# Editing a minibinder against a DPANN nucleotidyltransferase domain-containing protein

The target is a nucleotidyltransferase domain-containing protein from the DPANN group of archaea, possibly a single domain of it. The site is mainly helical, with aromatic side chains lying among charged ones. All structures and binding effects here come from computation rather than measurement.

Target sequence: MNLDRNVDRLVNQLKRDKSVLAVYLFGSHGTRRETPLSDVDICVFTKTTTKSDILNIKSFGSDKFDISLFDTLPIYLKSEVFKGKPLFVRDRYFIAEKFAQSFRQYQDFKKYERGFWDAARKKALA

Starting binder, 92 residues: SEHRKYQIKILKEILKLVEEIVDEDNEDDRKLLKNVKKLIEIAESDDEDESEEEIDIKIYDVVRKVNDILLKRAKGGDDTVFKIIELIMKLL

The binder meets the site chiefly through helices 3 and 4. Each design edits the parent, the best binder so far, and is compared with it.

## The edges and centre of the interface

After Ser51Thr + Lys90Gln, predicted affinity is about the same. Thr51 gives up the loop serine's hydrogen bond to target Arg114, while Gln90 gains a contact with target Lys83. The changes may be minor or may cancel, and neither is kept.

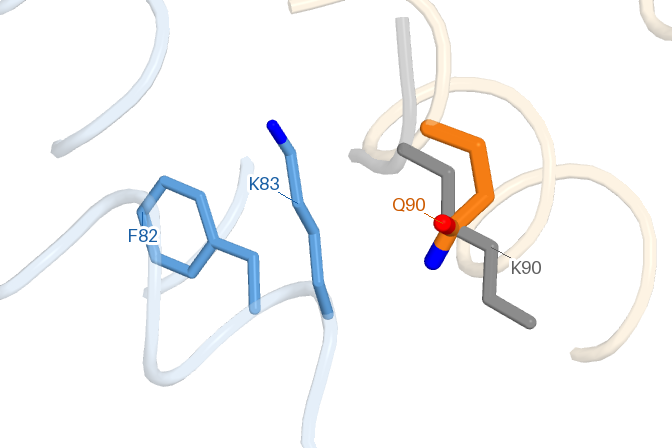
Lys90Gln near target Phe82 and Lys83, with the old side chain gray, the new one orange and target residues blue. Dashes in these pictures mark polar contacts in a single prediction; the text counts only contacts that most of the models share.

In the modelled complex, Tyr60Glu + Leu71Tyr + Leu92Ala binds far less favorably than the parent, with no reliable pose. Binder Tyr60 and Leu92 originally share target Phe103, and Leu71 covers target Ala96, Glu97 and Ala100. Disturbing so much nonpolar packing at once probably explains the loss.

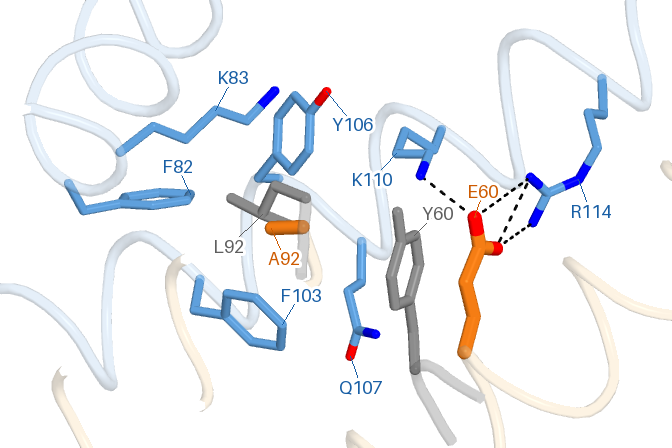
Leu92Ala and Tyr60Glu with target Phe82, Phe103, Tyr106 and Gln107.

For Arg64Phe + Glu86Leu + Met89Arg, predicted binding strength falls sharply. The binder loses its salt bridges from Arg64 to target Asp108 and from Glu86 to target Arg92. Arg89 hydrogen-bonds to target Tyr24, but brings charge against target Phe82 and Phe99, where methionine seems better suited.

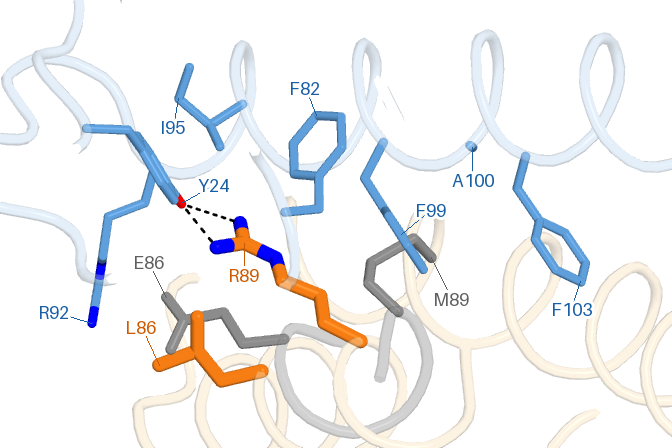
Met89Arg and Glu86Leu with target Tyr24, Phe82, Arg92 and Phe99.

Glu54Gln + Glu86Lys is predicted to be about neutral for binding and is not kept. Gln54 still lies against target Arg114 without the salt bridge, and Lys86 abandons the bridge to target Arg92. Both ion pairs appear dispensable, perhaps because water competes for them.

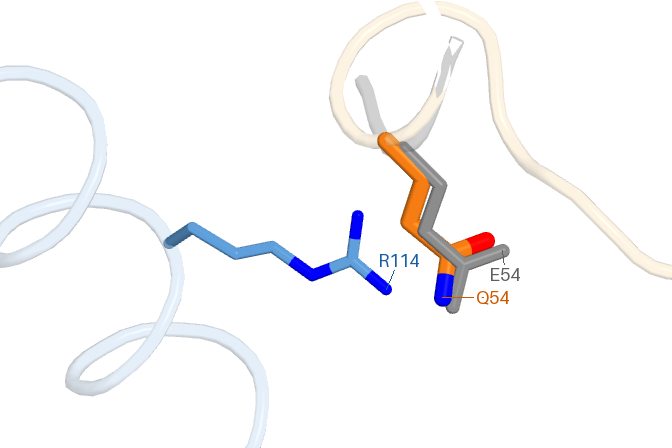
Glu54Gln beside target Arg114.

## Around target Arg92 and Tyr93

Ala74Gly + Glu86Ala underperforms the parent in the predictions. Gly74 only grazes target Tyr93, on which the alanine's methyl group rests, and Ala86 cannot pair with target Arg92. Since that pairing has already seemed dispensable, the likelier cause is glycine, which also tends to destabilize helices.

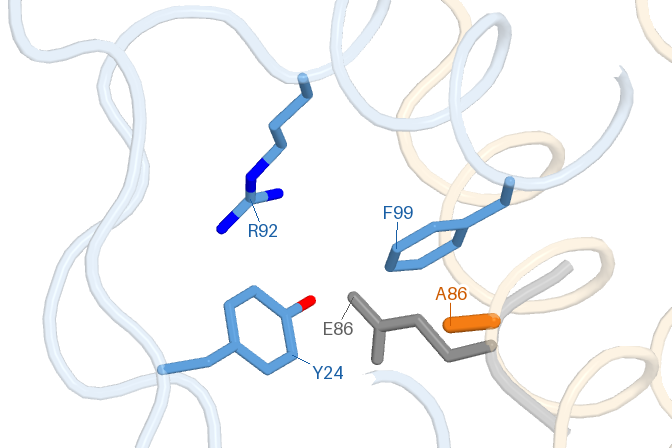
Glu86Ala with target Tyr24, Arg92 and Phe99.

If Leu71Ile + Asp79Asn + Met89Leu is made, the binder is expected to bind far worse. Ile71 shifts from target Ala100 toward Tyr93, Asn79 reduces a salt bridge with target Arg92 to a hydrogen bond, and Leu89 no longer reaches target Phe103. Each edit looks conservative, but together they apparently spoil the fit.

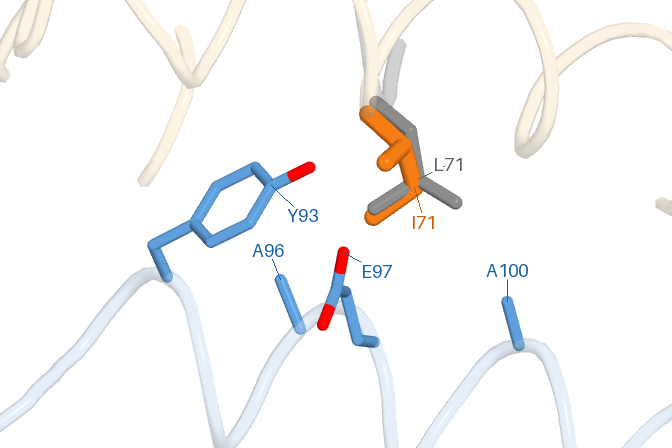
Leu71Ile with target Tyr93, Ala96, Glu97 and Ala100.

After Leu71Tyr + Lys75Arg + Glu86Arg, predicted affinity is lower. All three new side chains form hydrogen bonds: Tyr71 to target Tyr93 and Glu97, Arg75 to target Tyr93, and Arg86 to the target backbone. These may not repay the loss of the leucine's packing on target Ala96 and Ala100.

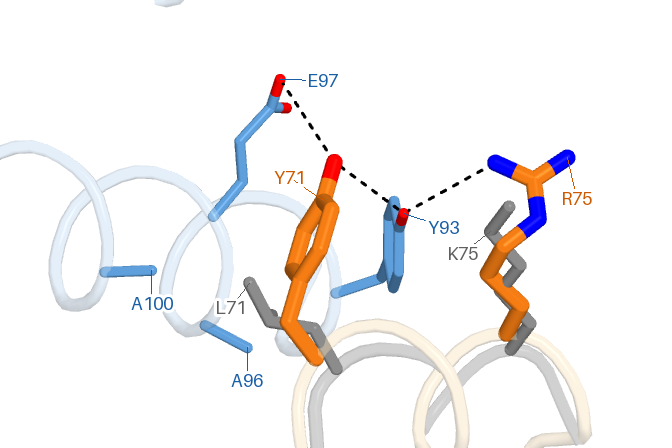
Leu71Tyr and Lys75Arg with target Tyr93, Ala96, Glu97 and Ala100.

In the model, Ile57Gly + Ala74Ile binds less favorably than the parent. Gly57 removes a nonpolar side chain from the stem of target Arg114 and may loosen helix 3. Ile74 meets only target Tyr93, as alanine does, so its bulk finds no new partner.

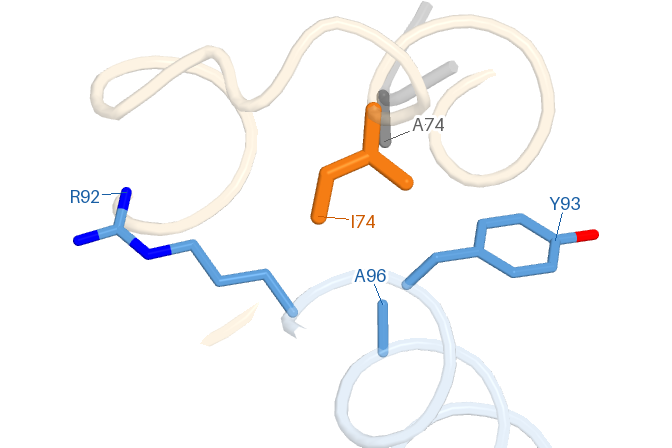
Ala74Ile with target Arg92, Tyr93 and Ala96.

For Leu71Asp + Asp79Leu + Ile88Thr, computed binding strength drops steeply, and the binder's placement becomes uncertain. Judging from the parent, Asp71 would bring a negative charge beside target Ala96 and Glu97, while Leu79 removes a partner of target Arg92. Ile88 makes only a glancing contact to begin with.

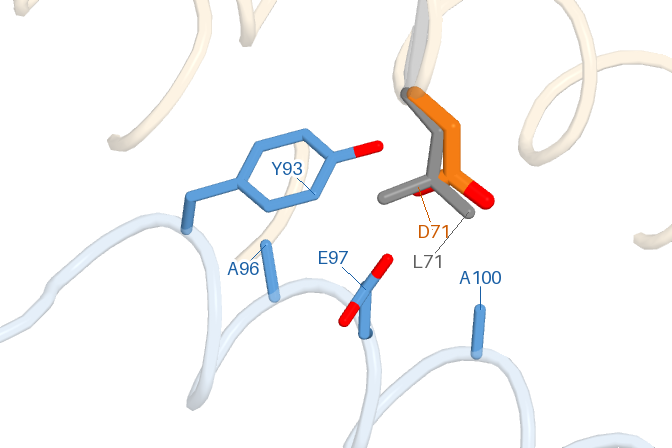
Leu71Asp, laid onto the parent's pose, with target Tyr93, Ala96, Glu97 and Ala100.

## The binder's C-terminus and the target's aromatic patch

Phe82Leu + Lys90Gln + Leu92Met is predicted to be favorable for binding and becomes the parent. Binder Leu82 keeps the contact with target Arg92 but leaves Tyr93 and Ala96. Gln90 hydrogen-bonds to the backbone of target Phe82. Flexible Met92 leaves that residue, retains target Phe103 and Tyr106, and adds Ser79, Lys83 and Phe99. This wider reach may help, although no edit is tested alone.

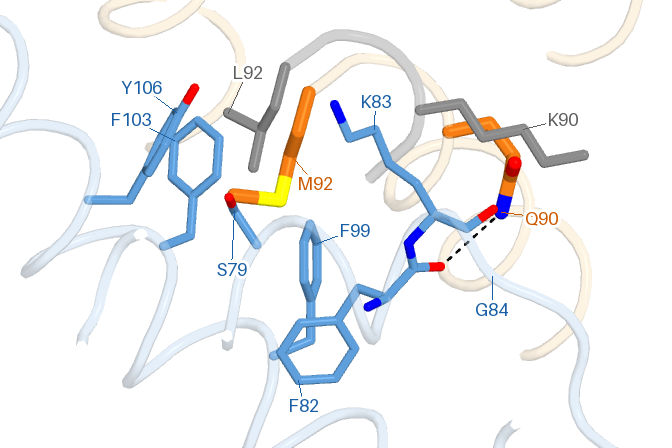
Leu92Met and Lys90Gln with target Ser79, Phe82, Lys83, Phe99, Phe103 and Tyr106.

Asn67Gln + Leu71Phe + Met92Leu falls far behind the new parent in predicted binding. Leu92 holds only target Phe99 and Phe103, and binder Gln90 loses its backbone hydrogen bond. Gln67 and Phe71 both gain packing on target Ala100, so the contacts explain the size of the loss only partly.

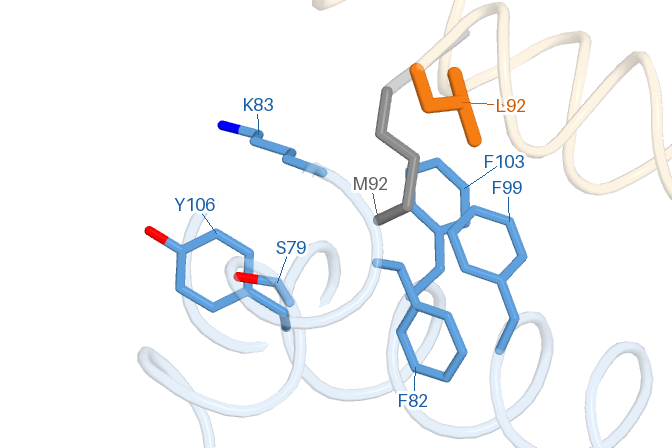
Met92Leu with target Ser79, Lys83, Phe99, Phe103 and Tyr106.

With Tyr60Val + Asp61Glu + Ile88Arg, the binder is expected to bind far worse, and no dependable pose emerges. Valine may be too short to replace tyrosine against target Phe103 and Tyr106. Glu61 lengthens the partner of target Gln107 and Lys111, and Arg88 puts charge where isoleucine now meets target Phe99.

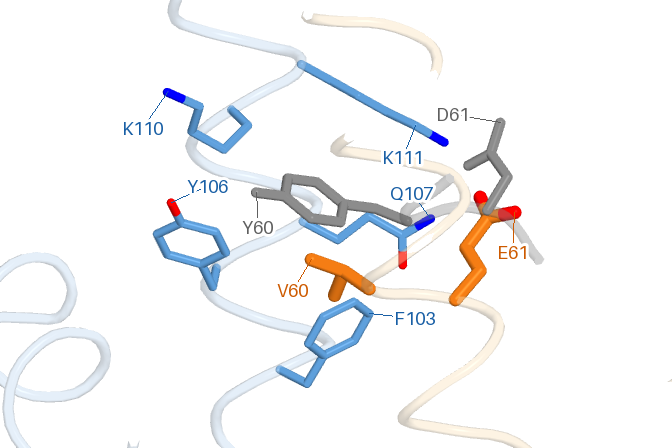
Tyr60Val and Asp61Glu, laid onto the parent's pose, with target Phe103, Tyr106, Gln107 and Lys111.

After Asp79Tyr + Glu86Asp + Met89Arg, predicted affinity is much lower, again without a trustworthy pose. One acidic partner of target Arg92 is removed and the other shortened. Arginine also replaces methionine beside target Phe82 and Phe99 once more, suggesting that this patch accepts charge poorly.

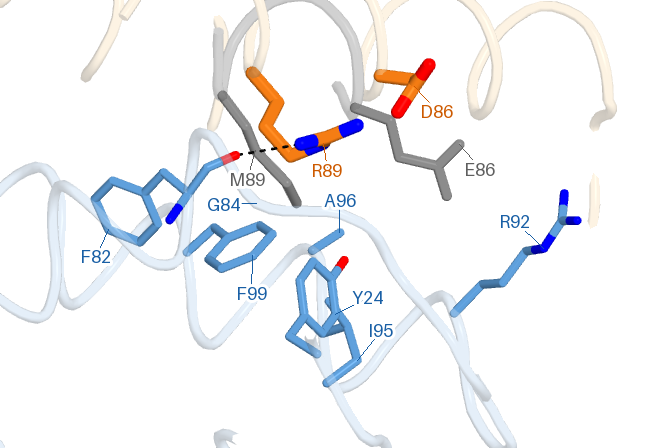
Met89Arg and Glu86Asp with target Phe82, Arg92, Ile95 and Phe99.

In the computed complex, Ala74Met + Met92Ile binds less favorably than the parent. Met74 extends from target Tyr93 onto Ala96 and Glu97, but branched Ile92 loses target Ser79, Lys83 and Tyr106. Leucine shows the same narrowing, which hints that the terminus prefers an unbranched chain.

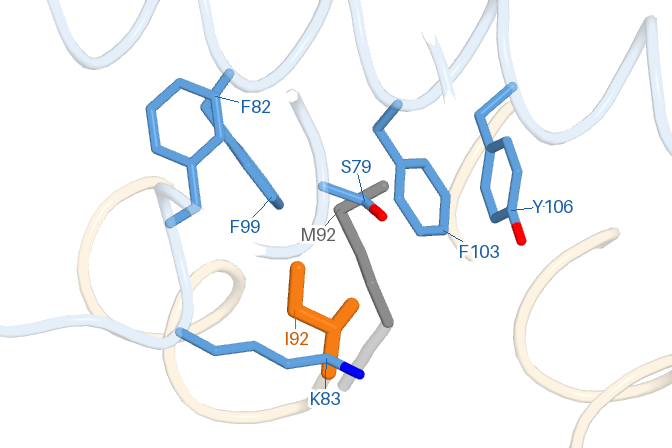
Met92Ile with target Ser79, Lys83, Phe99, Phe103 and Tyr106.

## Binder helix 3 along target Phe103 to Arg114

For Arg64Leu + Glu86Tyr, predicted binding strength declines. Leu64 adds packing on target Phe103 and Gln107 but cannot pair with Asp108, as arginine does in some models. Tyr86 trades the salt bridge to target Arg92 for contact with Ile95. The added nonpolar surface apparently does not compensate.

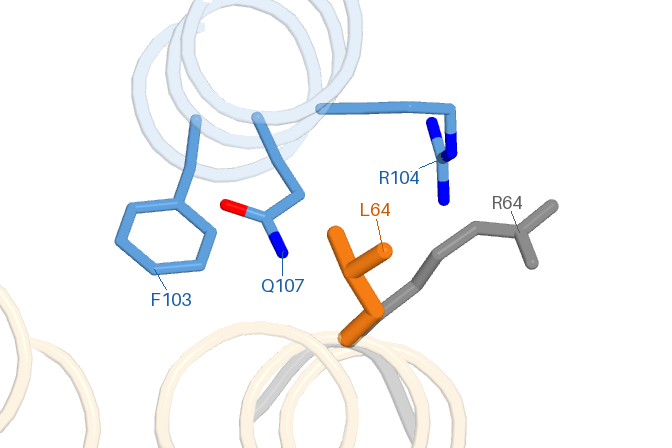
Arg64Leu with target Phe103, Arg104 and Gln107.

Ile57Leu + Tyr60Met is favorable for predicted binding and becomes the parent. Leu57 stays on target Arg114 while releasing Lys111. Met60 keeps target Phe103 and Tyr106 and adds Gln107 and Lys110, plausibly because a flexible chain follows this surface better than a ring. Binder Arg64 regains its bridge to target Asp108, while Met92 exchanges some packing for a backbone hydrogen bond with target Lys83.

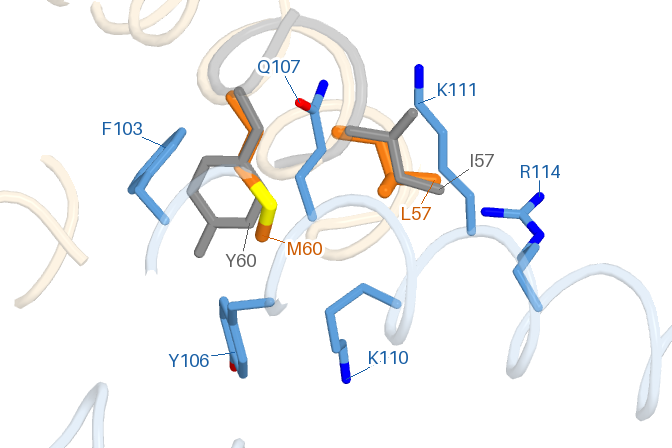
Tyr60Met and Ile57Leu with target Phe103, Tyr106, Gln107, Lys110, Lys111 and Arg114.

Asp49Ser + Val63Ile roughly matches the parent in the predictions and is not kept. Binder loop position 49 has no stable target contact in either form. Ile63 rests on target Phe103 just as valine does, so its extra carbon seems to add little.

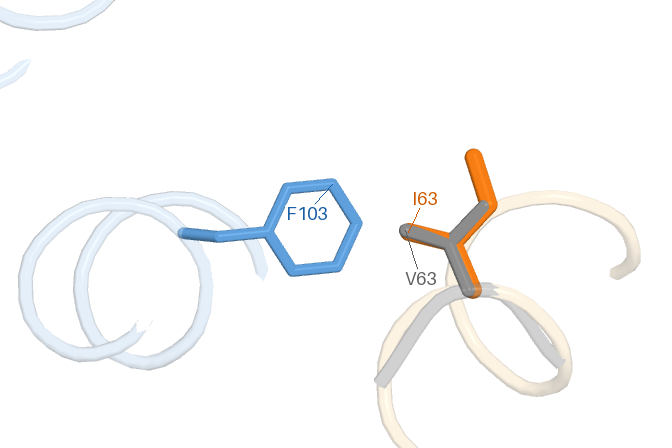
Val63Ile beside target Phe103.

If Lys9Ser + Val63Ile + Ile88Ala is made, the binder is expected to bind about equally well, and the parent stands. Binder position 9, in helix 1, makes no lasting target contact, and Ile63 again meets target Phe103. Ala88 still touches target Phe99, suggesting that little bulk is needed there.

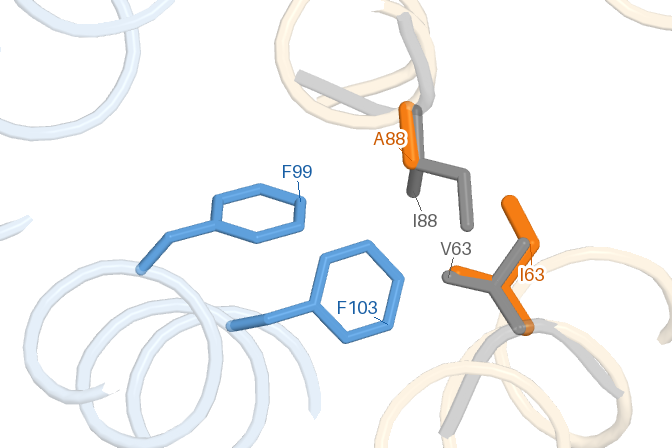
Val63Ile and Ile88Ala with target Phe99 and Phe103.

After Met60Tyr + Gln90Lys, which restores two starting residues, predicted affinity is lower. Tyr60 misses target Lys110. Lys90 hydrogen-bonds to the backbone of target Lys83 and Gly84 instead of Phe82. The result supports the Met60 and Gln90 pair without separating their contributions.

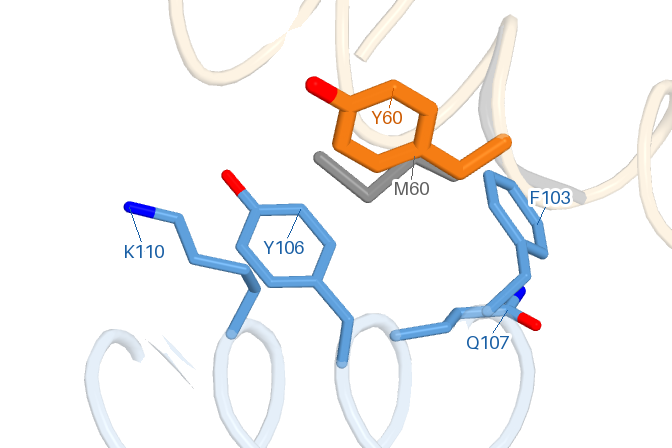
Met60Tyr with target Phe103, Tyr106, Gln107 and Lys110.

## The whole interface

The best design carries Ile57Leu + Tyr60Met + Phe82Leu + Lys90Gln + Leu92Met. It is predicted to bind far better than the starting binder, with a confidently modelled interface.

Final sequence: SEHRKYQIKILKEILKLVEEIVDEDNEDDRKLLKNVKKLIEIAESDDEDESEEEIDLKIMDVVRKVNDILLKRAKGGDDTVLKIIELIMQLM

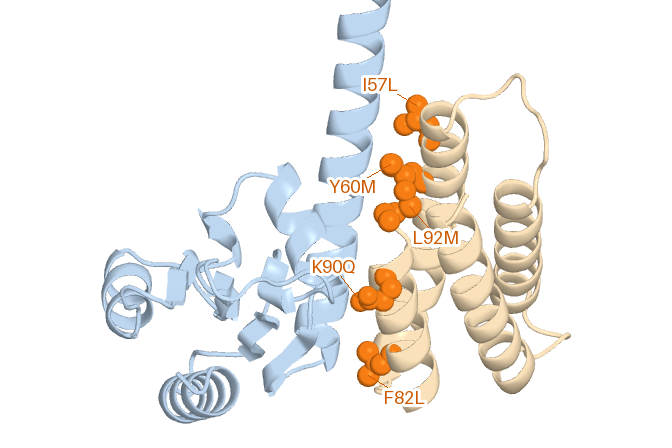
The final complex, with the target pale blue, the binder pale orange and side chains that differ from the start as orange spheres.

The predictions favor flexible, nonpolar side chains against the target's aromatic patch of Phe82, Phe99, Phe103 and Tyr106. Methionine suits binder positions 60, 89 and 92, although the contacts of Met92 vary between models. Around target Tyr93 and Ala96, they favor binder Leu71 and a small Ala74. The best design also sets Leu57 against target Arg114, Leu82 against target Arg92, and Gln90 at the backbone of target Phe82.

The polar residues worth keeping are binder Asp79, facing target Arg92, and Arg64, facing target Gln107 and Asp108. Binder Asp61, paired with target Lys111, is less well tested. The salt bridges of binder Glu54 and Glu86 seem optional, position 63 accepts valine or isoleucine, and position 88 tolerates alanine.

Because edits always come in groups, these preferences are inferences. The predictions argue against charge at binder positions 60, 71, 88 and 89, glycine within helix 3, and trading the nonpolar packing of Leu71 for hydrogen bonds.